Biochemist: An aromatic residue, a phenylalanine near the end of the target chain, stands out at this site. The target is a Mrr-like N-terminal domain-containing restriction system protein from Viridibacillus, possibly just one domain of it.

Its sequence is: MSNVNVVTPEVGLPERKIITNRLFEFLYLKERQVPIQDVYTAMANVFQLTTAQQKLTLKSGASLFENEVRNAHTELKKKEYTTSTAKRGFWSISEKGKKVYLHSRLKKFN

The binder, a nanobody numbered sequentially along its chain, starts as: QVQLQESGGGLVQAGGSLRLSCAASGNRRSFPIMGWYRQAPGKEREFVAAIDYTGIIEYADSVKGRFTISRDNAKNTVYLQMNSLKPEDTAVYYCASILSGYWGQGTQVTVSS

Predicted complex (target, then binder):
Amino acid sequence: MSNVNVVTPEVGLPERKIITNRLFEFLYLKERQVPIQDVYTAMANVFQLTTAQQKLTLKSGASLFENEVRNAHTELKKKEYTTSTAKRGFWSISEKGKKVYLHSRLKKFN
Amino acid sequence: QVQLQESGGGLVQAGGSLRLSCAASGNRRSFPIMGWYRQAPGKEREFVAAIDYTGIIEYADSVKGRFTISRDNAKNTVYLQMNSLKPEDTAVYYCASILSGYWGQGTQVTVSS
């Protein structure tokens, strides 16, 4: 049984950095607050996870993928890219997050 | 298929004004970030201004205070109001859909001294 904090491509899930980037984009495009359960579903679809990948669990029995999505959100929240004022059970991009996302896309666009 | 059509370019004296328009066709929800870029002969294309669907705006330093970007979501159209034009603003101006990567054909702006 793997440690909860050791997730690699060898176990068939995307790297945390990739999940964080796609989560940031998803929340940017929604603008409105999104139920966390809907975020899990959307991210699983984005990565085209198989049923087997979605059934991977931590020792506690919790979903490994959902745990990785929560960790990705924590990274965004620490940078203030998601708001702390969202309704319980919801995630939402912040005004700072919107500006950061826009700047990053303008910088890459040629 | 997405198309971006610019209009409003032309010849104007230094100190004058022009208003560029960019009409986007196709799926209107496909244009969350729209922008203007310009390219003078022999130079690289450079960023001018961008606006996203929430109304956040960015300008290049060289145009701040003189140019204003806006959008009309109902018409799926982005505008660039260019005031206090200088000969250095002479370029082909391109509308761009930044997330989808589409470019318009460009419209010539020529500022005479």

How do they meet?

Structural biologist: Every structure and change in binding here is computed, with nothing measured. The site is mostly helical. Binder CDR1 faces target Tyr28 and Leu29, CDR2 stretches from target Glu31 to Leu106, and CDR3 and the framework surround target Leu106 and that phenylalanine, Phe109.

Biochemist: Would you expect p.Ala50Arg + p.Ile56Leu to destabilise the complex?

Structural biologist: Yes, it is likely much less stable, with no reliable pose. In CDR2, Ala50 originally rests on target Leu106, and Ile56 on target Lys98, Lys99 and Leu102. A long, charged arginine probably fits poorly against leucine, though either mutation could be responsible.

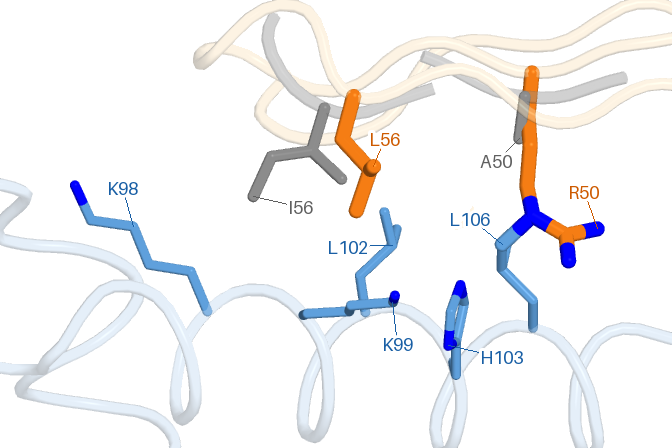
The p.Ile56Leu + p.Ala50Arg sites near target Lys98, Leu102 and Leu106, with old side chains gray, new ones orange and target residues blue. These views use one predicted model apiece and draw its polar contacts as dashes; the discussion ignores those that don't recur across predictions.

Biochemist: Is p.Pro32Ala + p.Tyr53Met + p.Glu58Leu + p.Ala96Met predicted to bind more strongly?

Structural biologist: No, it appears comparable. Binder Ala32 only grazes target Leu29. Binder Met53 and Leu58 keep packing but lose hydrogen bonds to the target's Tyr28–Leu29 backbone and His103, respectively, while Met96 still meets target Phe109. Some framework contacts go, perhaps offset by a new salt bridge from binder Arg29 to target Glu25. The starting design remains the running best.

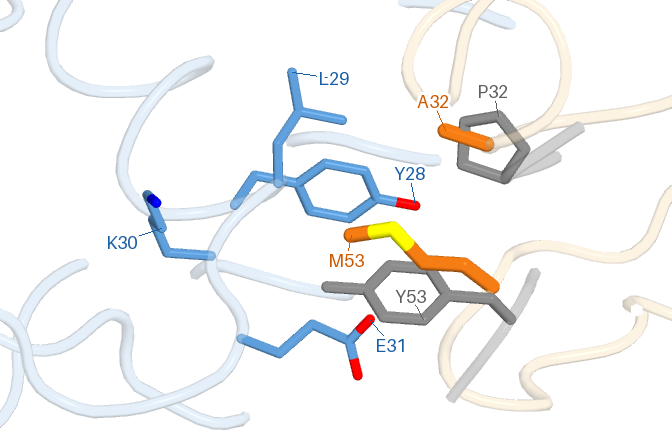
The p.Tyr53Met + p.Pro32Ala sites beside target Tyr28, Leu29 and Glu31.

Biochemist: Can you tell me whether p.Ala50Gly + p.Tyr53Leu improves or worsens binding?

Structural biologist: Neither; the prediction looks neutral, so the mutant is set aside. Binder Gly50 hardly reaches target Leu106, which binder Ile33 now contacts. Binder Leu53 gives up the tyrosine's hydrogen bonds and just brushes target Glu31, suggesting those bonds are dispensable.

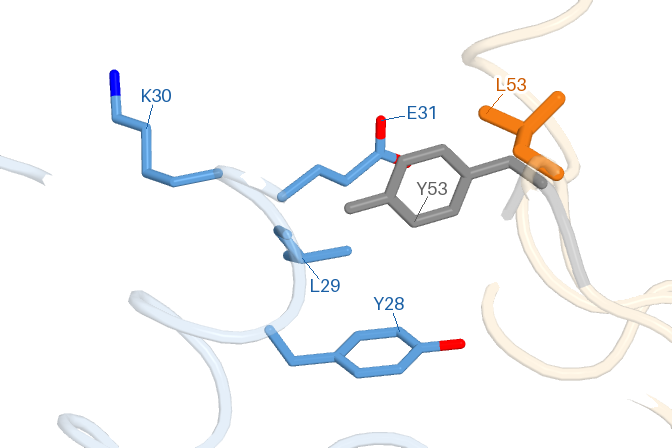
The p.Tyr53Leu site with target Tyr28, Leu29, Lys30 and Glu31.

Biochemist: Would p.Ala50Trp + p.Asp52Thr + p.Ala96Gly + p.Gly101Leu destabilise the complex?

Structural biologist: Yes, severely, by prediction, leaving no dependable pose. Tryptophan may crowd target Leu106, and threonine may not reproduce binder Asp52's hydrogen bond to target Tyr28. Both CDR3 mutations also alter the surface facing target Phe109.

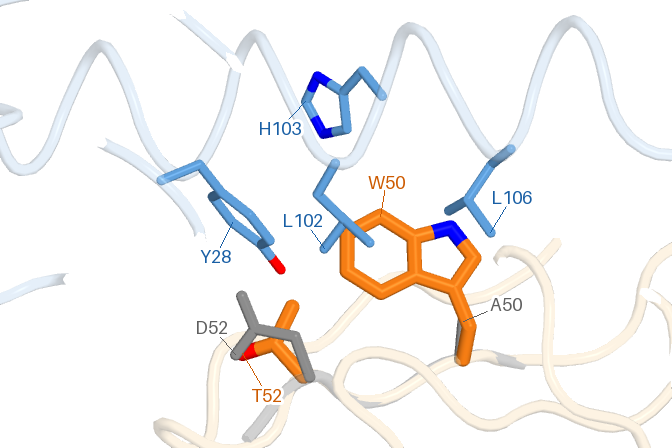
The p.Ala50Trp + p.Asp52Thr sites, laid onto the earlier design's pose, near target Tyr28 and Leu106.

Biochemist: Is p.Pro32Tyr + p.Ala50Met + p.Asp52Tyr + p.Ile98Val predicted to bind more strongly?

Structural biologist: No, it appears far weaker, and its placement is uncertain. Three binder side chains grow where space may be limited, while Ile98, which spans target Arg105, Leu106 and Phe109, loses a carbon. Their effects cannot be separated.

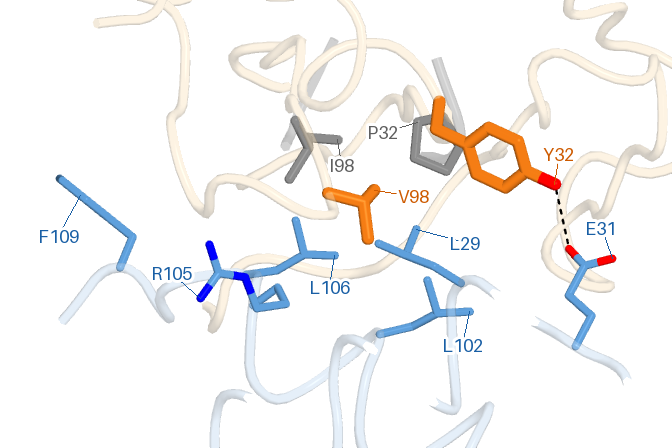
The p.Ile98Val + p.Pro32Tyr sites with target Leu29, Arg105, Leu106 and Phe109.

Biochemist: Does p.Ile33Gln + p.Ile98Trp improve or worsen binding?

Structural biologist: It worsens predicted binding greatly, and no convincing pose emerges. Binder Ile33 normally lies against target Tyr28, Leu102 and Arg105. Polar glutamine probably suits that greasy patch poorly, and tryptophan may not match the contour that binder Ile98 fills.

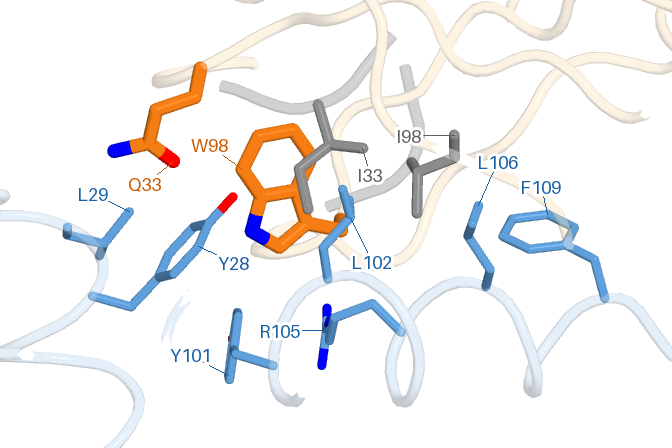
The p.Ile98Trp + p.Ile33Gln sites near target Tyr28, Leu102, Leu106 and Phe109.

Biochemist: Would you expect p.Ile56His + p.Ile98Leu to destabilise the complex?

Structural biologist: Yes, it is likely destabilised substantially. Binder His56 gains a hydrogen bond to target Glu95 but leaves Leu102. Binder Leu98 keeps target Leu106 and Phe109 but loses Arg105, and binder Glu58 releases target His103. One new polar contact apparently cannot repay these losses.

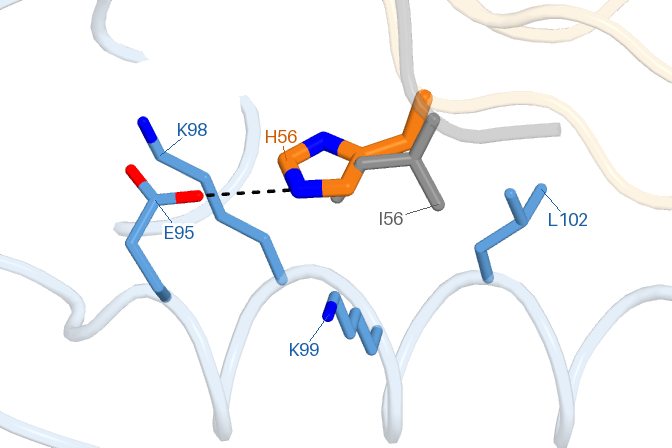
The p.Ile56His site with target Glu95, Lys98, Lys99 and Leu102.

Biochemist: Is p.Pro32Val + p.Gly101Tyr predicted to bind more strongly?

Structural biologist: Yes, it appears stronger and becomes the running best. Binder Val32 touches target Tyr28 as well as Leu29. Where glycine scarcely met target Phe109, binder Tyr101 packs against it and hydrogen-bonds to target Arg105. Binder Arg29 also pairs with target Glu25, despite nearing the positive Arg105. Fuller coverage of both patches plausibly helps.

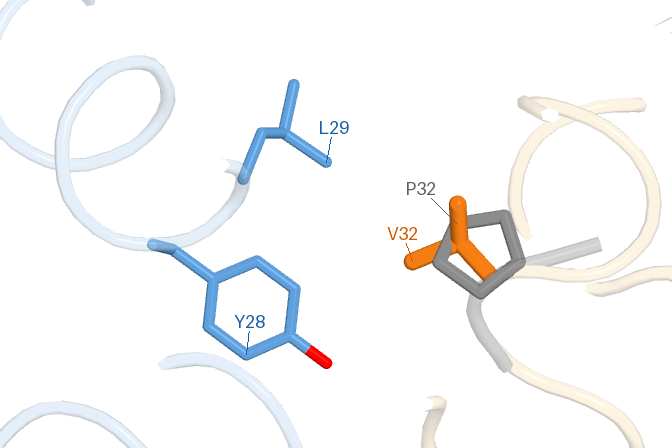
The p.Pro32Val site beside target Tyr28 and Leu29.

Biochemist: On that background, does p.Ala50Trp + p.Glu58Leu improve or worsen binding?

Structural biologist: It worsens it sharply in the prediction, with no trustworthy pose. Leucine cannot make binder Glu58's hydrogen bond to target His103, but an earlier mutant tolerates that. Suspicion therefore falls on tryptophan crowding target Leu106.

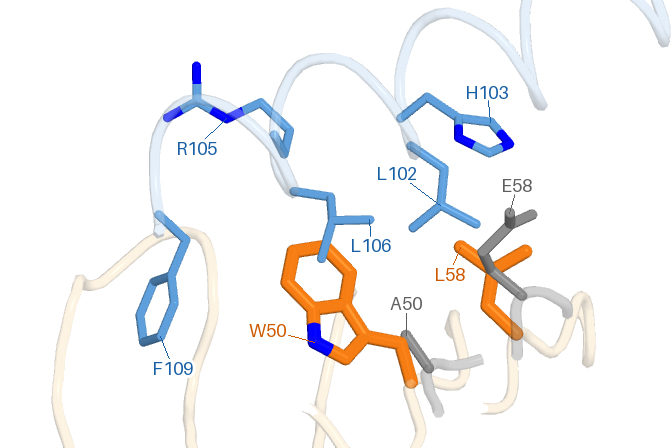
The p.Glu58Leu + p.Ala50Trp sites near target His103 and Leu106.

Biochemist: Would p.Ile33Tyr + p.Ala96Ile + p.Ile98Met + p.Leu99Arg destabilise the complex?

Structural biologist: Yes, a large loss is predicted, and the pose is unresolved. The mutant reshapes binder contacts with target Tyr28, Leu102, Leu106 and Phe109 all at once. Replacing binder Leu99 with arginine may also repel its neighbour, target Arg105.

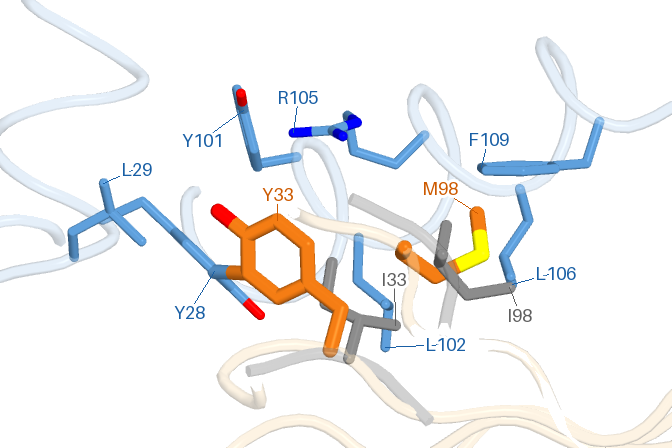
The p.Ile33Tyr + p.Ile98Met sites with target Tyr28, Leu102, Arg105 and Phe109.

Biochemist: Is p.Met34Leu + p.Tyr53Arg + p.Ile56Val + p.Tyr101Gly predicted to bind more strongly?

Structural biologist: Yes, it appears stronger and is now the running best. Binder Arg53 trades hydrogen bonds to the target backbone for a salt bridge with target Glu31, which binder Thr54 also touches. Val56 retains target Lys98, Lys99 and Leu102, while binder position 34 still makes no steady contact. Restoring binder Gly101 sacrifices the tyrosine's contacts, so they are evidently not essential. The charge pair is a plausible cause, but it is not isolated.

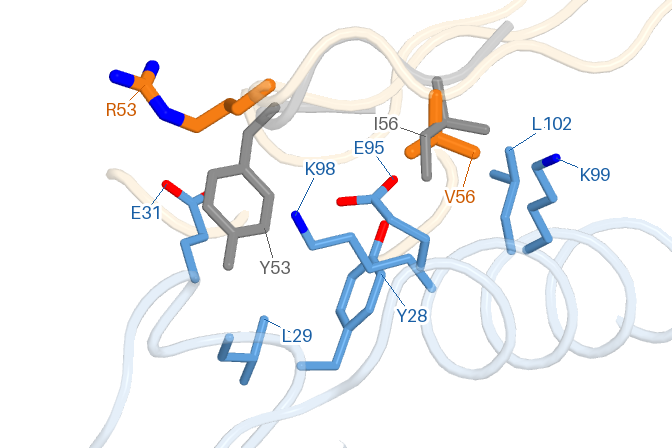
The p.Ile56Val + p.Tyr53Arg sites with target Glu31, Lys98, Lys99 and Leu102.

Biochemist: From there, can you tell me whether p.Ile33Thr + p.Leu99Lys improves or worsens binding?

Structural biologist: It worsens modelled binding considerably, and no pose is credible. Threonine keeps isoleucine's branching but offers target Tyr28 and Leu102 less hydrophobic surface. Lysine probably puts positive charge beside target Arg105, where leucine simply packs.

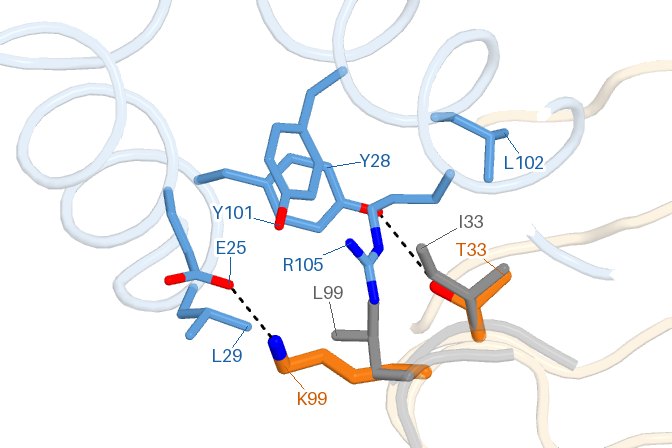
The p.Ile33Thr + p.Leu99Lys sites near target Tyr28, Leu102 and Arg105.

Biochemist: Would you expect p.Val56Trp + p.Ser97Gly + p.Ile98Pro + p.Leu99Gln to destabilise the complex?

Structural biologist: Yes, it is likely far less stable. Binder Trp56 loses target Lys98, while position 97 remains marginal at target Phe109. Binder Pro98 and Gln99 largely abandon target Arg105, and the salt bridge to target Glu25 disappears. Packing along Arg105's hydrocarbon stem may matter.

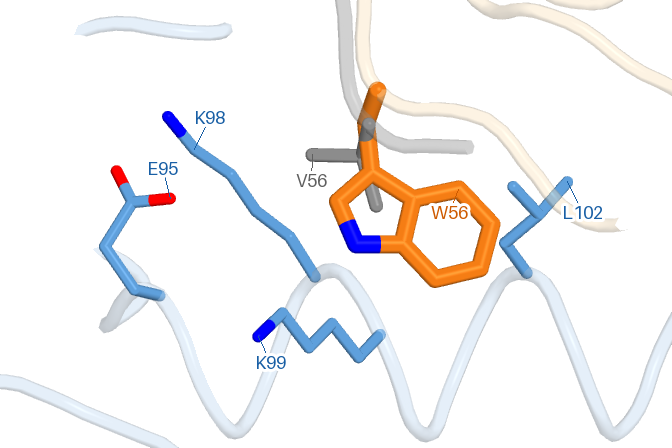
The p.Val56Trp site with target Lys98, Lys99 and Leu102.

Biochemist: Is p.Arg28Lys + p.Ile33Ala + p.Arg53Lys + p.Gly101Arg predicted to bind more strongly?

Structural biologist: No, it appears much weaker. Binder Lys53 keeps the salt bridge to target Glu31 but loses the packing, and Lys28 drops a faint contact with target Leu29. Binder Arg101 gains target Phe109 and a hydrogen bond to target Lys108's backbone. However, binder Ala33 hardly reaches target Tyr28 and Leu102, probably leaving a costly gap.

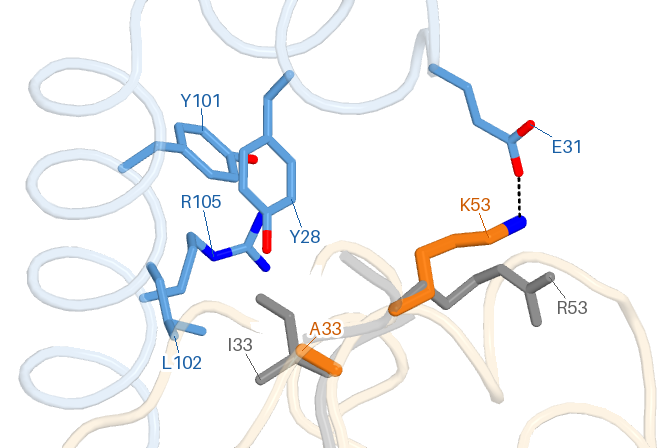
The p.Ile33Ala + p.Arg53Lys sites with target Tyr28, Glu31 and Leu102.

Biochemist: Does p.Ile33Leu + p.Asp52Tyr + p.Ile57Tyr + p.Ile98Ala improve or worsen binding?

Structural biologist: It worsens predicted binding markedly, without a settled pose. Binder Ile57 only skims target Leu102, so likelier causes are the two altered central isoleucines and the loss of binder Asp52, the hydrogen-bond partner of target Tyr28.

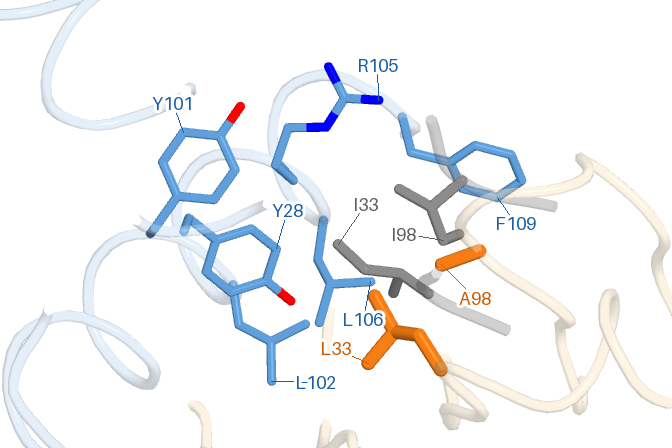
The p.Ile98Ala + p.Ile33Leu sites near target Tyr28, Leu102, Leu106 and Phe109.

Biochemist: Would p.Arg29Pro + p.Ile33Leu + p.Ser97Thr + p.Tyr102Ile destabilise the complex?

Structural biologist: Yes, it is likely destabilised strongly. Binder Pro29 cannot pair with target Glu25, and binder Leu33 keeps target Leu102 but loses Tyr28. Binder positions 97 and 102 have little contact either way. A new hydrogen bond from binder Leu99's backbone to target Arg105 apparently fails to compensate.

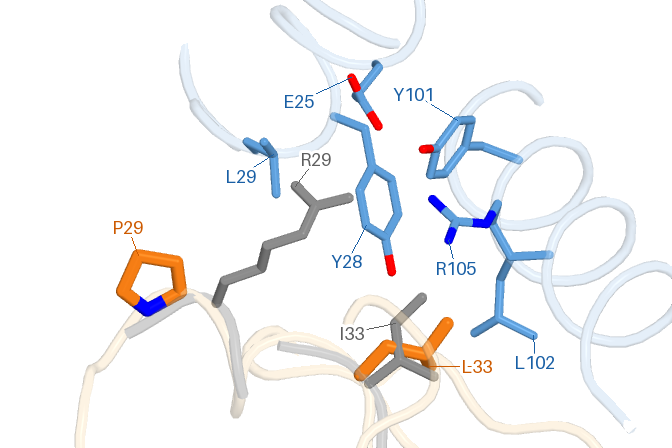
The p.Ile33Leu + p.Arg29Pro sites with target Glu25, Tyr28 and Leu102.

Biochemist: Which design is best overall?

Structural biologist: The one carrying p.Pro32Val + p.Met34Leu + p.Tyr53Arg + p.Ile56Val. It is predicted to bind far better than the start, with a confidently modelled interface.

Its sequence is: QVQLQESGGGLVQAGGSLRLSCAASGNRRSFVILGWYRQAPGKEREFVAAIDRTGVIEYADSVKGRFTISRDNAKNTVYLQMNSLKPEDTAVYYCASILSGYWGQGTQVTVSS

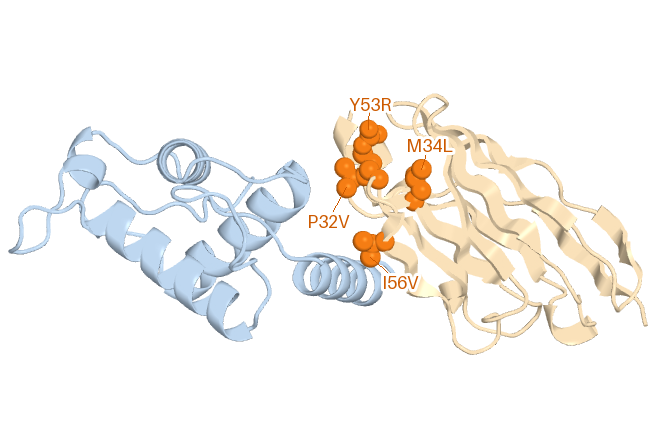
The whole final complex, with the target pale blue, the binder pale orange and side chains that differ from the start as orange spheres.

Biochemist: So what does this target want from a binder?

Structural biologist: The predictions favor a closely fitted hydrophobic centre: binder Ile33 against target Tyr28 and Leu102, and binder Ile98 across target Arg105, Leu106 and Phe109. They favor a small residue at binder position 50 facing target Leu106, Asp52 bonding to target Tyr28, and Leu99 along target Arg105. Binder framework aromatics Tyr37, Phe47 and Trp103 complete the cover of target Leu106 and Phe109.

At the rim, the preferred design has compact valines at binder positions 32 and 56, with Arg29 and Arg53 paired to target Glu25 and Glu31. Because mutations always come in groups, individual preferences remain inferences. Still, the predictions argue against bulk at binder position 50, polar or positive residues at 99, replacing Asp52, and exchanging either central isoleucine, even for leucine.